Mutating a nanobody against ribosomal protein uL29

The target is the bacterial large ribosomal subunit protein uL29: MKLTAKELREFTDKELEQKLYELKEELFNLNFRKVTSHLEDTSVIKKTKKNIARVLTVMRERELEEVNSEKE

The starting nanobody, numbered sequentially along its chain, is: QVQLVESGGGLVQAGDSLRLSCAASGRIFRIVATGWFRQALGKEREFVAVILEISGKTYYTDSVKGRFTISRDNAKNTVYLQMNSLKPEDTAVYYCARLSLDSRPKDTPVGSFDYWGQGTQVTVSS

In silico complex, binder last:
């Protein structure tokens, strides 16, 4: 499943954190299935890694916004 | 700063058991997984066992399935690896590692873990 940055920016901080846990646990499961030859289509691993990166990007954007809003 | 400290290694004979412990020097938040990896002399570090923080699901490499058990004690912030029916092929330095929520994905499972201990030697004589 592809997650867009637009959709993720509508998540609360808690929802982003929960999504990130879910994606990272799923990535570990997919890697395990690959090693045991129970995963025929490995493109889902790449998609999951990209979704993780997108969530991290949105979380970082919010950290930068918090720093800027605390000035002045 | 959080440090991971492994203990429980040593020299044993084939068929013996050992229990490895991994403790953190402080409370660690936002951890997705804790795992055990091992590196034999002249070999690359390999996955042994992992326990996932939220689901509690466990994973093992095939060569240790049925012999090794990973568990955790959240009150003590400690993860264990019970190693039964040890074989000379299990000889290695064993590392505890943790996967943080903030780490970016890497190309290898080993590279995804971002907190590592110093390692504890396990030697199994025939």
């Amino acid at each position: 499943m592809k997650l867009t940055a637009k959709e993720l920016r509508e998540f609360t901080d808690k929802e982003l954190e929960q999504k990130l846990y879910e994606l990272k646990e799923e990535l570990f499961n997919l890697n395990f299935r690959k090693v045991t030859s129970h995963l025929e289509d490995t493109s889902v691993i790449k998609k999951t890694k990209k979704n993780i990166a997108r969530v991290l990007t949105v979380m970082r954007e919010r950290e930068l916004e918090e720093v800027n809003s605390e000035k002045e | 700063q959080v440090q991971l400290v492994e203990s429980g290694g040593g020299l044993v004979q084939a068929g013996d058991s050992l229990r490895l412990s991994c403790a953190a020097s402080g409370r660690i938040f936002r951890i997705v997984a804790t795992g055990w990896f091992r590196q034999a002399l002249g070999k690359e570090r390999e996955f042994v066992a992992v326990i996932l923080e939220i689901s509690g699901k466990t994973y093992y490499t095939d060569s240790v399935k049925g012999r090794f058990t990973i568990s955790r004690d959240n009150a003590k912030n400690t993860v264990y690896l019970q190693m039964n029916s040890l074989k000379p092929e299990d000889t290695a330095v064993y590392y505890c590692a943790r996967l943080s929520l903030d780490s970016r994905p890497k190309d290898t499972p080993v590279g995804s873990f971002d907190y590592w201990g110093q390692g504890t030697q396990v030697t199994v004589s025939s």

All structures and effects on binding here are computed, and none has been tested by experiment.

How should S100E/D102V/S103W/R104V rank against the starting nanobody, our baseline, in predicted binding? In CDR3, S100 and S103 hydrogen-bond to target K24, D102 grazes target K24 and L56, and R104 rests against L56.

Result: Below the baseline, with no reliable placement on the target. Replacing the small serines may disrupt the bonding around K24, though no mutation is tested alone here.

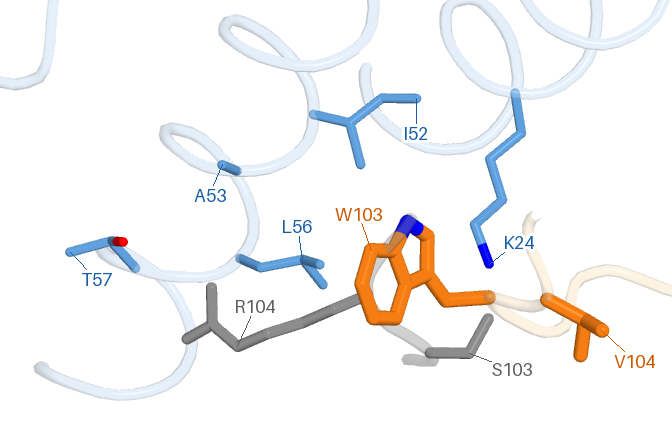
S103W and R104V near target K24, I52 and L56, with old side chains gray, new ones orange and target residues blue. Each close-up shows one of several predicted models, with close polar atoms joined by dashes; a bond that most other predictions lack is treated as absent in the text.

How does S55P/Y59H/L101I/F113V look for binding? In CDR2, S55 hydrogen-bonds to target E25, and Y59 lies against target F28, N29 and F32. In CDR3, L101 contacts target E17, L20 and Y21 and bonds to K24 through its backbone, while F113 meets target F28.

Result: Poor; predicted binding deteriorates, and the pose is uncertain. Proline lacks serine's hydrogen-bond donors, and smaller residues may cover F28 less well.

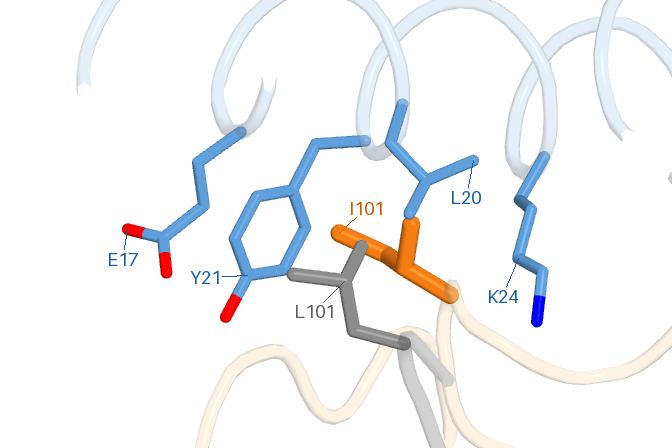
L101I, overlaid on the baseline pose, beside target E17, L20, Y21 and K24.

Is L52D/Y59W/L99Q/R104F a predicted improvement or a regression? L52 in CDR2 sits against target E25 and F28, Y59 covers the F28 and F32 patch, and R104 meets target L56. L99 in CDR3 has no stable partner.

Result: A regression, with no dependable pose. One suspect is the aspartate, which would put negative charge beside E25 and remove hydrophobic contact with F28.

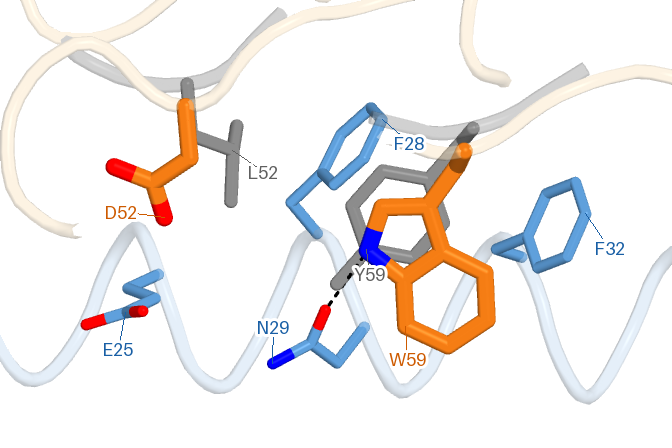
Y59W and L52D with target E25, F28, N29 and F32.

Suppose we introduce E53W/I54G/T58L/S112G: what happens to binding? In CDR2, E53 brushes target E25, while I54 contacts target Y21 and E25 and bonds to E25 through its backbone. T58 and S112 make no lasting contact.

Result: Predicted binding stays put. G54 keeps the backbone bond without the side-chain packing, W53 only skims E25, and Y59 loses target N29. The I54 side chain appears dispensable, at least in this combination.

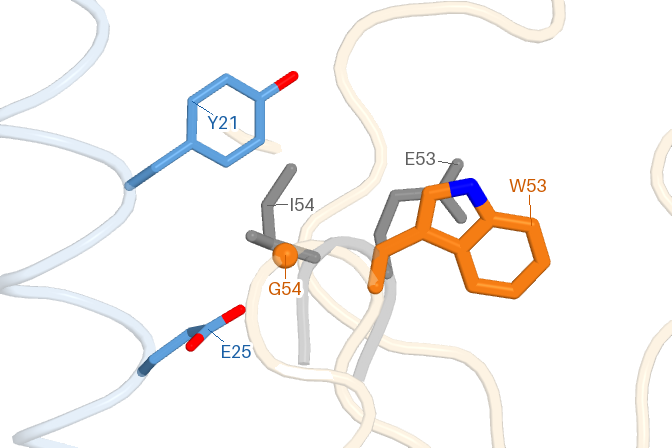
I54G and E53W near target Y21 and E25.

Does D107N compromise binding? D107 in CDR3 only just reaches target K49.

Result: No, predicted binding is intact. N107 hydrogen-bonds to K49, but giving up a negative charge near a lysine may offset that gain.

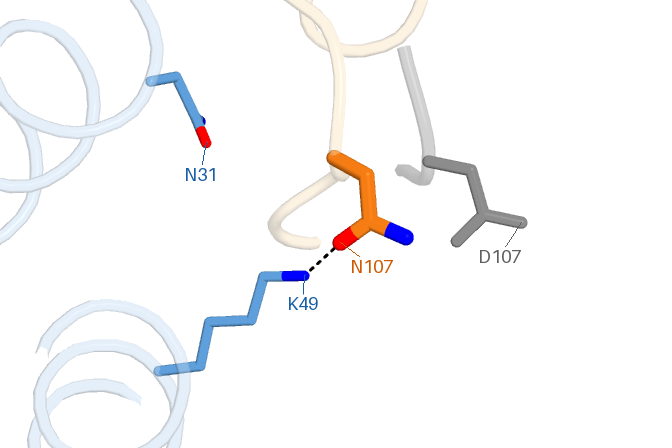
D107N with target N31 and K49, the old binder overlaid on the new pose.

Where should K106S rank in predicted binding? K106 in CDR3 also has only a glancing contact with target K49.

Result: Level with the baseline. S106 makes a backbone hydrogen bond to target N31, which seems insufficient by itself.

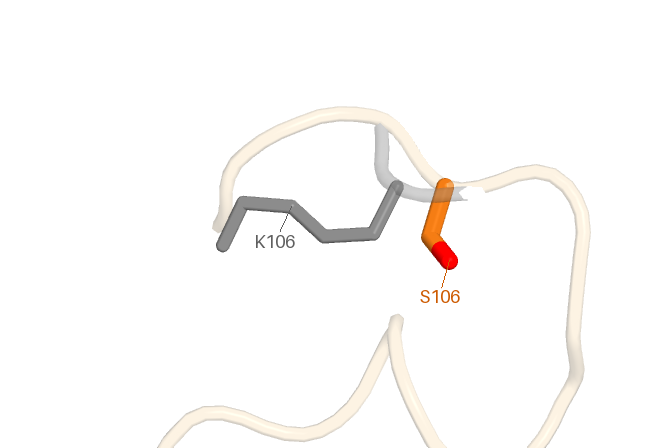
K106S, with the old binder overlaid on the new pose and no target residue close enough to draw.

How does L99Y/D102L/R104V/K106Q look for binding? Of these CDR3 residues, R104 rests on target L56, D102 and K106 are marginal contacts, and L99 has no steady partner.

Result: Unremarkable, with predicted binding unchanged. Y99 and binder A33 reach target F28, and binder I31 and V32 gain contacts with target Y21 and E25, respectively. Meanwhile Y59 leaves F28, V104 leaves L56, and binder L101 and P105 lose target E17 and I52. Gains and losses plausibly cancel.

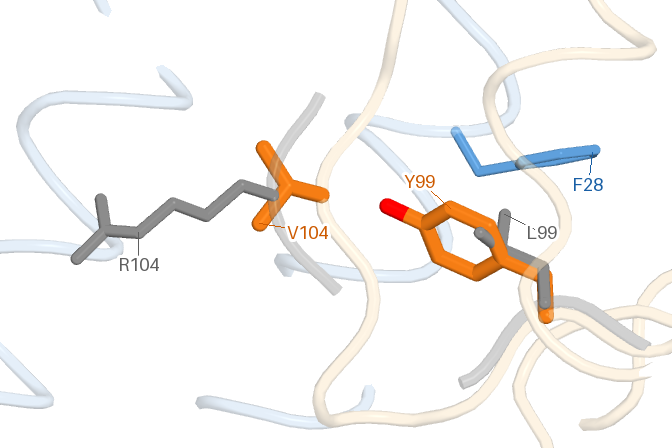
L99Y and R104V with target F28, the old binder overlaid on the new pose.

Is L52N/Y59L/L101K/K106R a step forward or back? L52 and Y59 both lie on target F28, L101 sits against target E17, L20 and Y21, and K106 grazes target K49.

Result: A step back in predicted binding, with no trustworthy pose. Polar residues at 52 and 101 and the loss of the ring at 59 probably erode hydrophobic packing, though their effects cannot be separated.

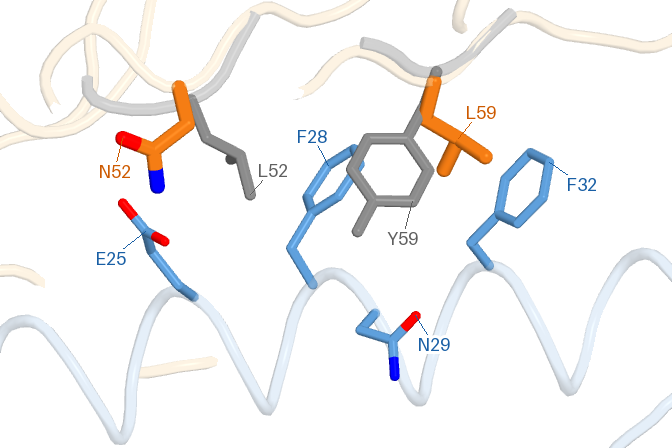
Y59L and L52N, overlaid on the baseline pose, with target E25, F28, N29 and F32.

What happens to binding if we introduce R104K? The arginine leans on target L56.

Result: Predicted binding holds steady. K104 keeps the charge but makes no persistent contact, suggesting that touching L56 adds little.

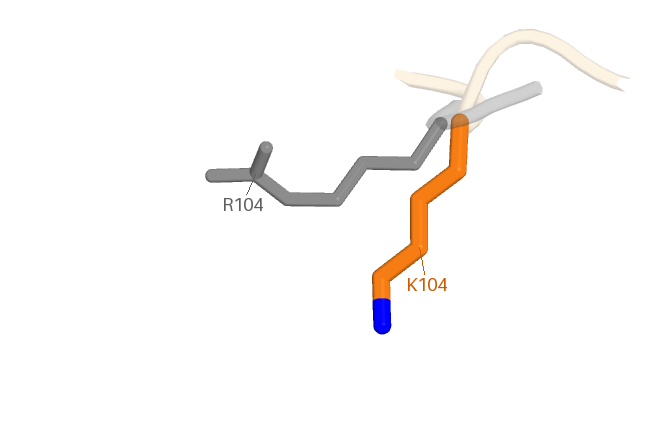
R104K, with the old binder overlaid on the new pose and no target residue within drawing range.

Does V32A/V50E/S55G/F113K compromise binding? V32 in CDR1 nestles against target Y21 and K24, V50 in CDR2 and F113 contact target F28, and S55 bonds to target E25.

Result: Yes, predicted binding is severely compromised, and no clear pose emerges. Burying charged groups against F28 is likely to be costly, and trimming V32 and S55 may add to the damage.

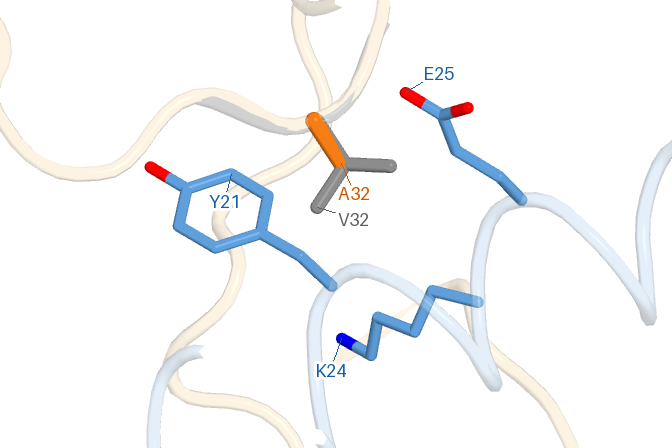
V32A, overlaid on the baseline pose, beside target Y21, K24 and E25.

How should S55N rank in predicted binding? S55 holds target E25 through both its backbone and its hydroxyl.

Result: Below the baseline, and the model cannot place it reliably. Asparagine can also donate hydrogen bonds, but its longer side chain may not suit this arrangement around E25.

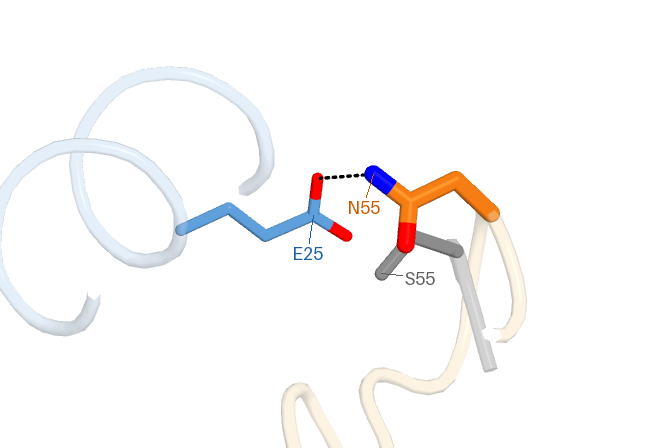
S55N beside target E25.

How does R104V look on its own? It replaces the long, charged side chain resting on target L56 with a short hydrophobic one.

Result: Unremarkable; predicted binding is unchanged. V104 has no steady contact, so neither the charge nor the L56 contact seems necessary. The first mutant's decline probably involves its other mutations.

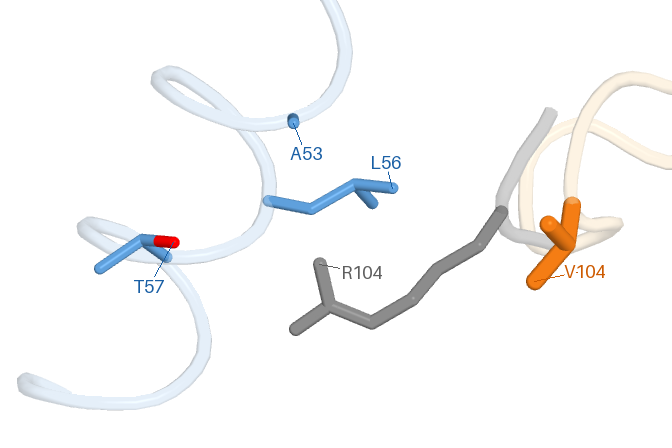
R104V near target A53, L56 and T57.

Is L52F/L99E/K106S/D107N an improvement or a regression? L52 lies against target E25 and F28, L99 has no stable contact, and K106 and D107 skim target K49.

Result: A predicted improvement, and this mutant becomes the baseline. F52 keeps both partners, now offering F28 an aromatic ring, and E99 forms a salt bridge with target K24. S106 bonds through its backbone to target N31, and N107 bonds to target K34 and K49. Binder P109 gains target N31 and V35. Y59 gains a hydrogen bond to E25 but leaves target F32, and I54 and S55 lose their backbone bonds to E25. Since K106S and D107N are each neutral alone, the gain may come from F52, E99 or the combination.

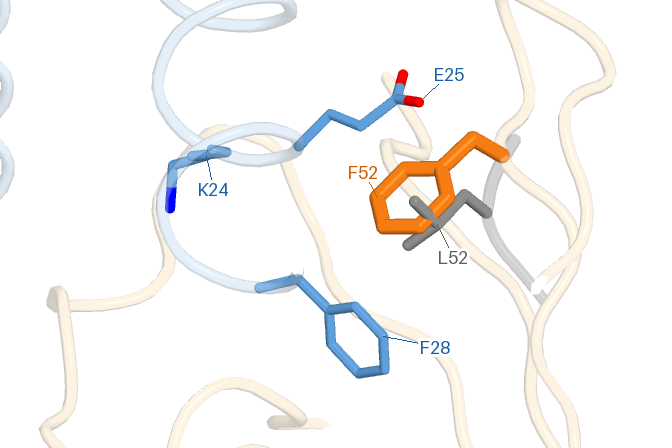
L52F with target K24, E25 and F28.

Suppose we add P109I: what happens to binding? P109 in CDR3 now touches target F28, N31 and V35.

Result: Predicted binding increases, and the mutation joins the baseline. I109 keeps F28 and N31 and trades V35 for target F32. Y59 returns to F32 and gives up its bond to E25, L101 bonds to target K24 through its backbone, and F113 leaves F28. The branched hydrophobic side chain probably fits the two phenylalanines better, and removing proline may let the loop adjust.

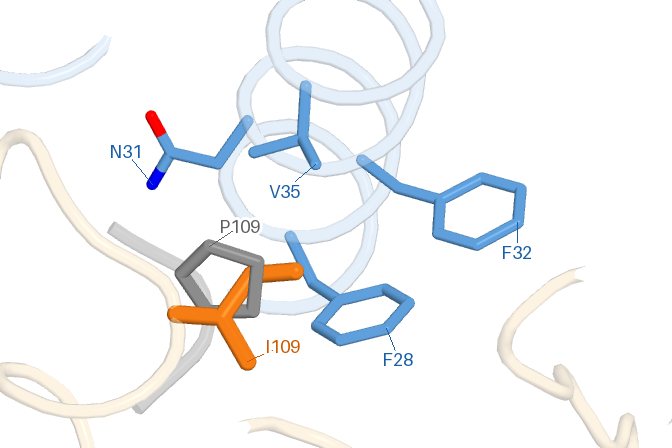
P109I among target F28, N31, F32 and V35.

Does N107K compromise binding? N107 lies against target K49, hydrogen-bonds to it, and makes a backbone bond to target K34.

Result: No, predicted binding is preserved. K107 keeps only the backbone bond, so the K49 contact appears expendable.

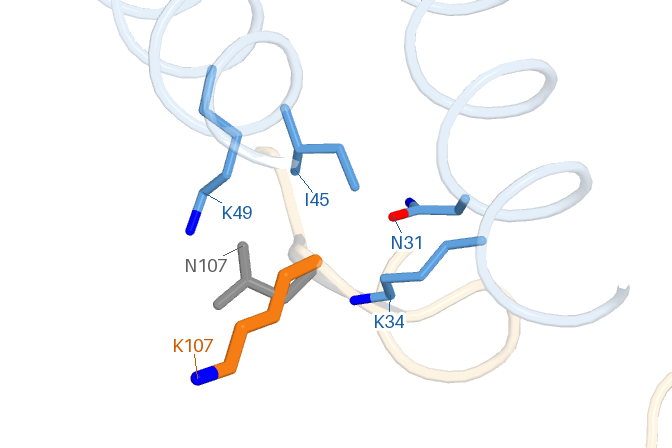
N107K with target N31, K34, I45 and K49.

Where should K57R rank in predicted binding? K57 in CDR2 makes only faint contact with target E25.

Result: Level with the baseline. R57 forms a salt bridge with E25, and Y59 bonds to E25 while losing target F32. The new polar contacts may merely make up for the lost packing.

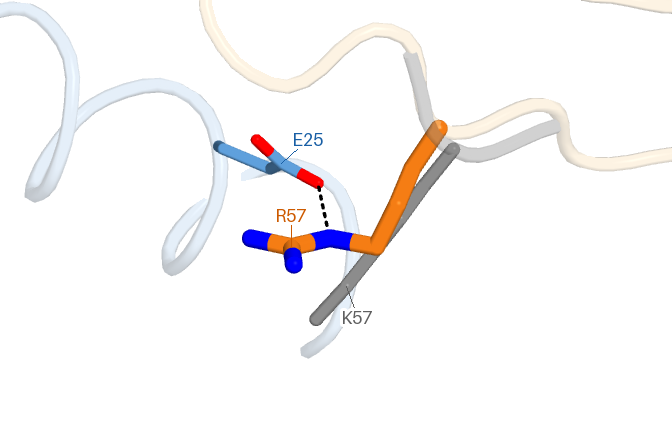
K57R beside target E25.

How does V32W look for binding? V32 fits against target Y21 and K24.

Result: Very poor; predicted binding falls sharply. W32 keeps both partners and also reaches target E25, but L101 loses its backbone bond to K24. The large ring probably crowds the site and disturbs the neighboring CDR3, despite touching more of the target.

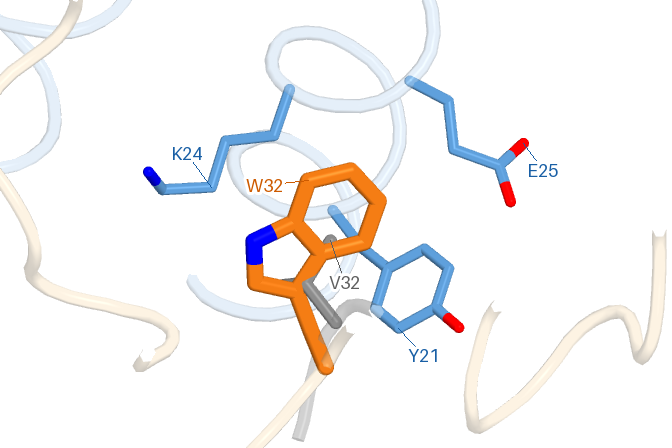
V32W against target Y21, K24 and E25.

Is S55N an improvement or a regression on the present baseline? S55 now bonds to target E25 through its side chain alone.

Result: Neither; it is predicted to perform on par. N55 keeps a hydrogen bond to E25, and Y59 gains one. This mutation harms the starting design, so its effect depends on context, perhaps because the backbone bond at 55 is already gone here.

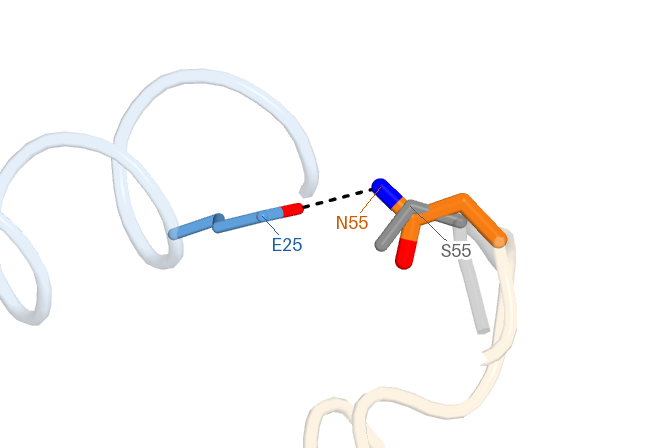
S55N on the updated baseline, beside target E25.

What happens to binding with Y59H/E99D/S103K/T108Q? Y59 covers target F28 and F32, E99 and S103 hold target K24, and T108 in CDR3 brushes target N31.

Result: Predicted binding decreases steeply. H59 keeps F28 and bonds to target N29 but loses F32, while F113 regains F28. D99 retains the salt bridge and Q108 stays marginal. K103 keeps only its backbone bond to K24, and L101 loses its own. Weaker bonding to K24, a positive charge beside it and less cover for F32 could all contribute.

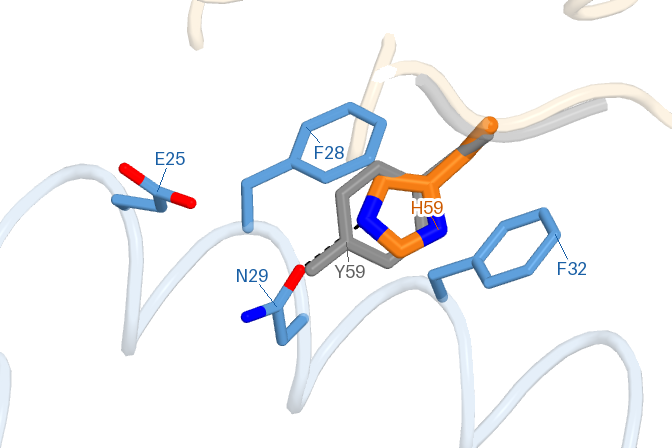
Y59H with target E25, F28, N29 and F32.

The best design overall carries L52F/L99E/K106S/D107N/P109I and is predicted to bind far better than the start, with moderate confidence in its modeled interface: QVQLVESGGGLVQAGDSLRLSCAASGRIFRIVATGWFRQALGKEREFVAVIFEISGKTYYTDSVKGRFTISRDNAKNTVYLQMNSLKPEDTAVYYCARESLDSRPSNTIVGSFDYWGQGTQVTVSS

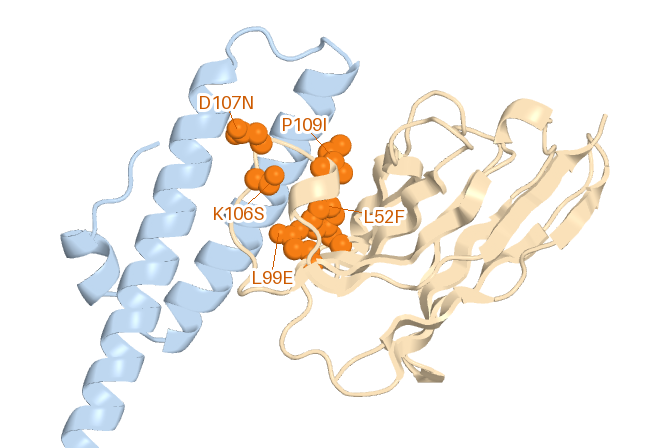
The final complex, with the target pale blue, the binder pale orange and the side chains that differ from the start as orange spheres.

What, then, does this target want? The predictions favor hydrophobic and aromatic cover for its helical patch at F28 and F32, supplied by binder V50, F52, Y59, I109 and framework F47. Isoleucine at 109 is the only gain traced to a single mutation. They also favor surrounding target K24 with an acidic residue at 99, a small hydroxyl at 103 and the backbones of 100, 101 and 103. Nearby, a compact V32 and a hydrophobic L101 meet target Y21, R30 pairs with target E17, and a hydrogen-bonding side chain at 55 serves target E25.

Positions 57, 104, 106 and 107 tolerate the single mutations tried, and an extra polar contact there does not by itself improve predicted binding. The predictions argue against a bulky residue at 32 and, less directly because the mutations come in groups, against charged or polar replacements around F28 and large side chains in place of S103.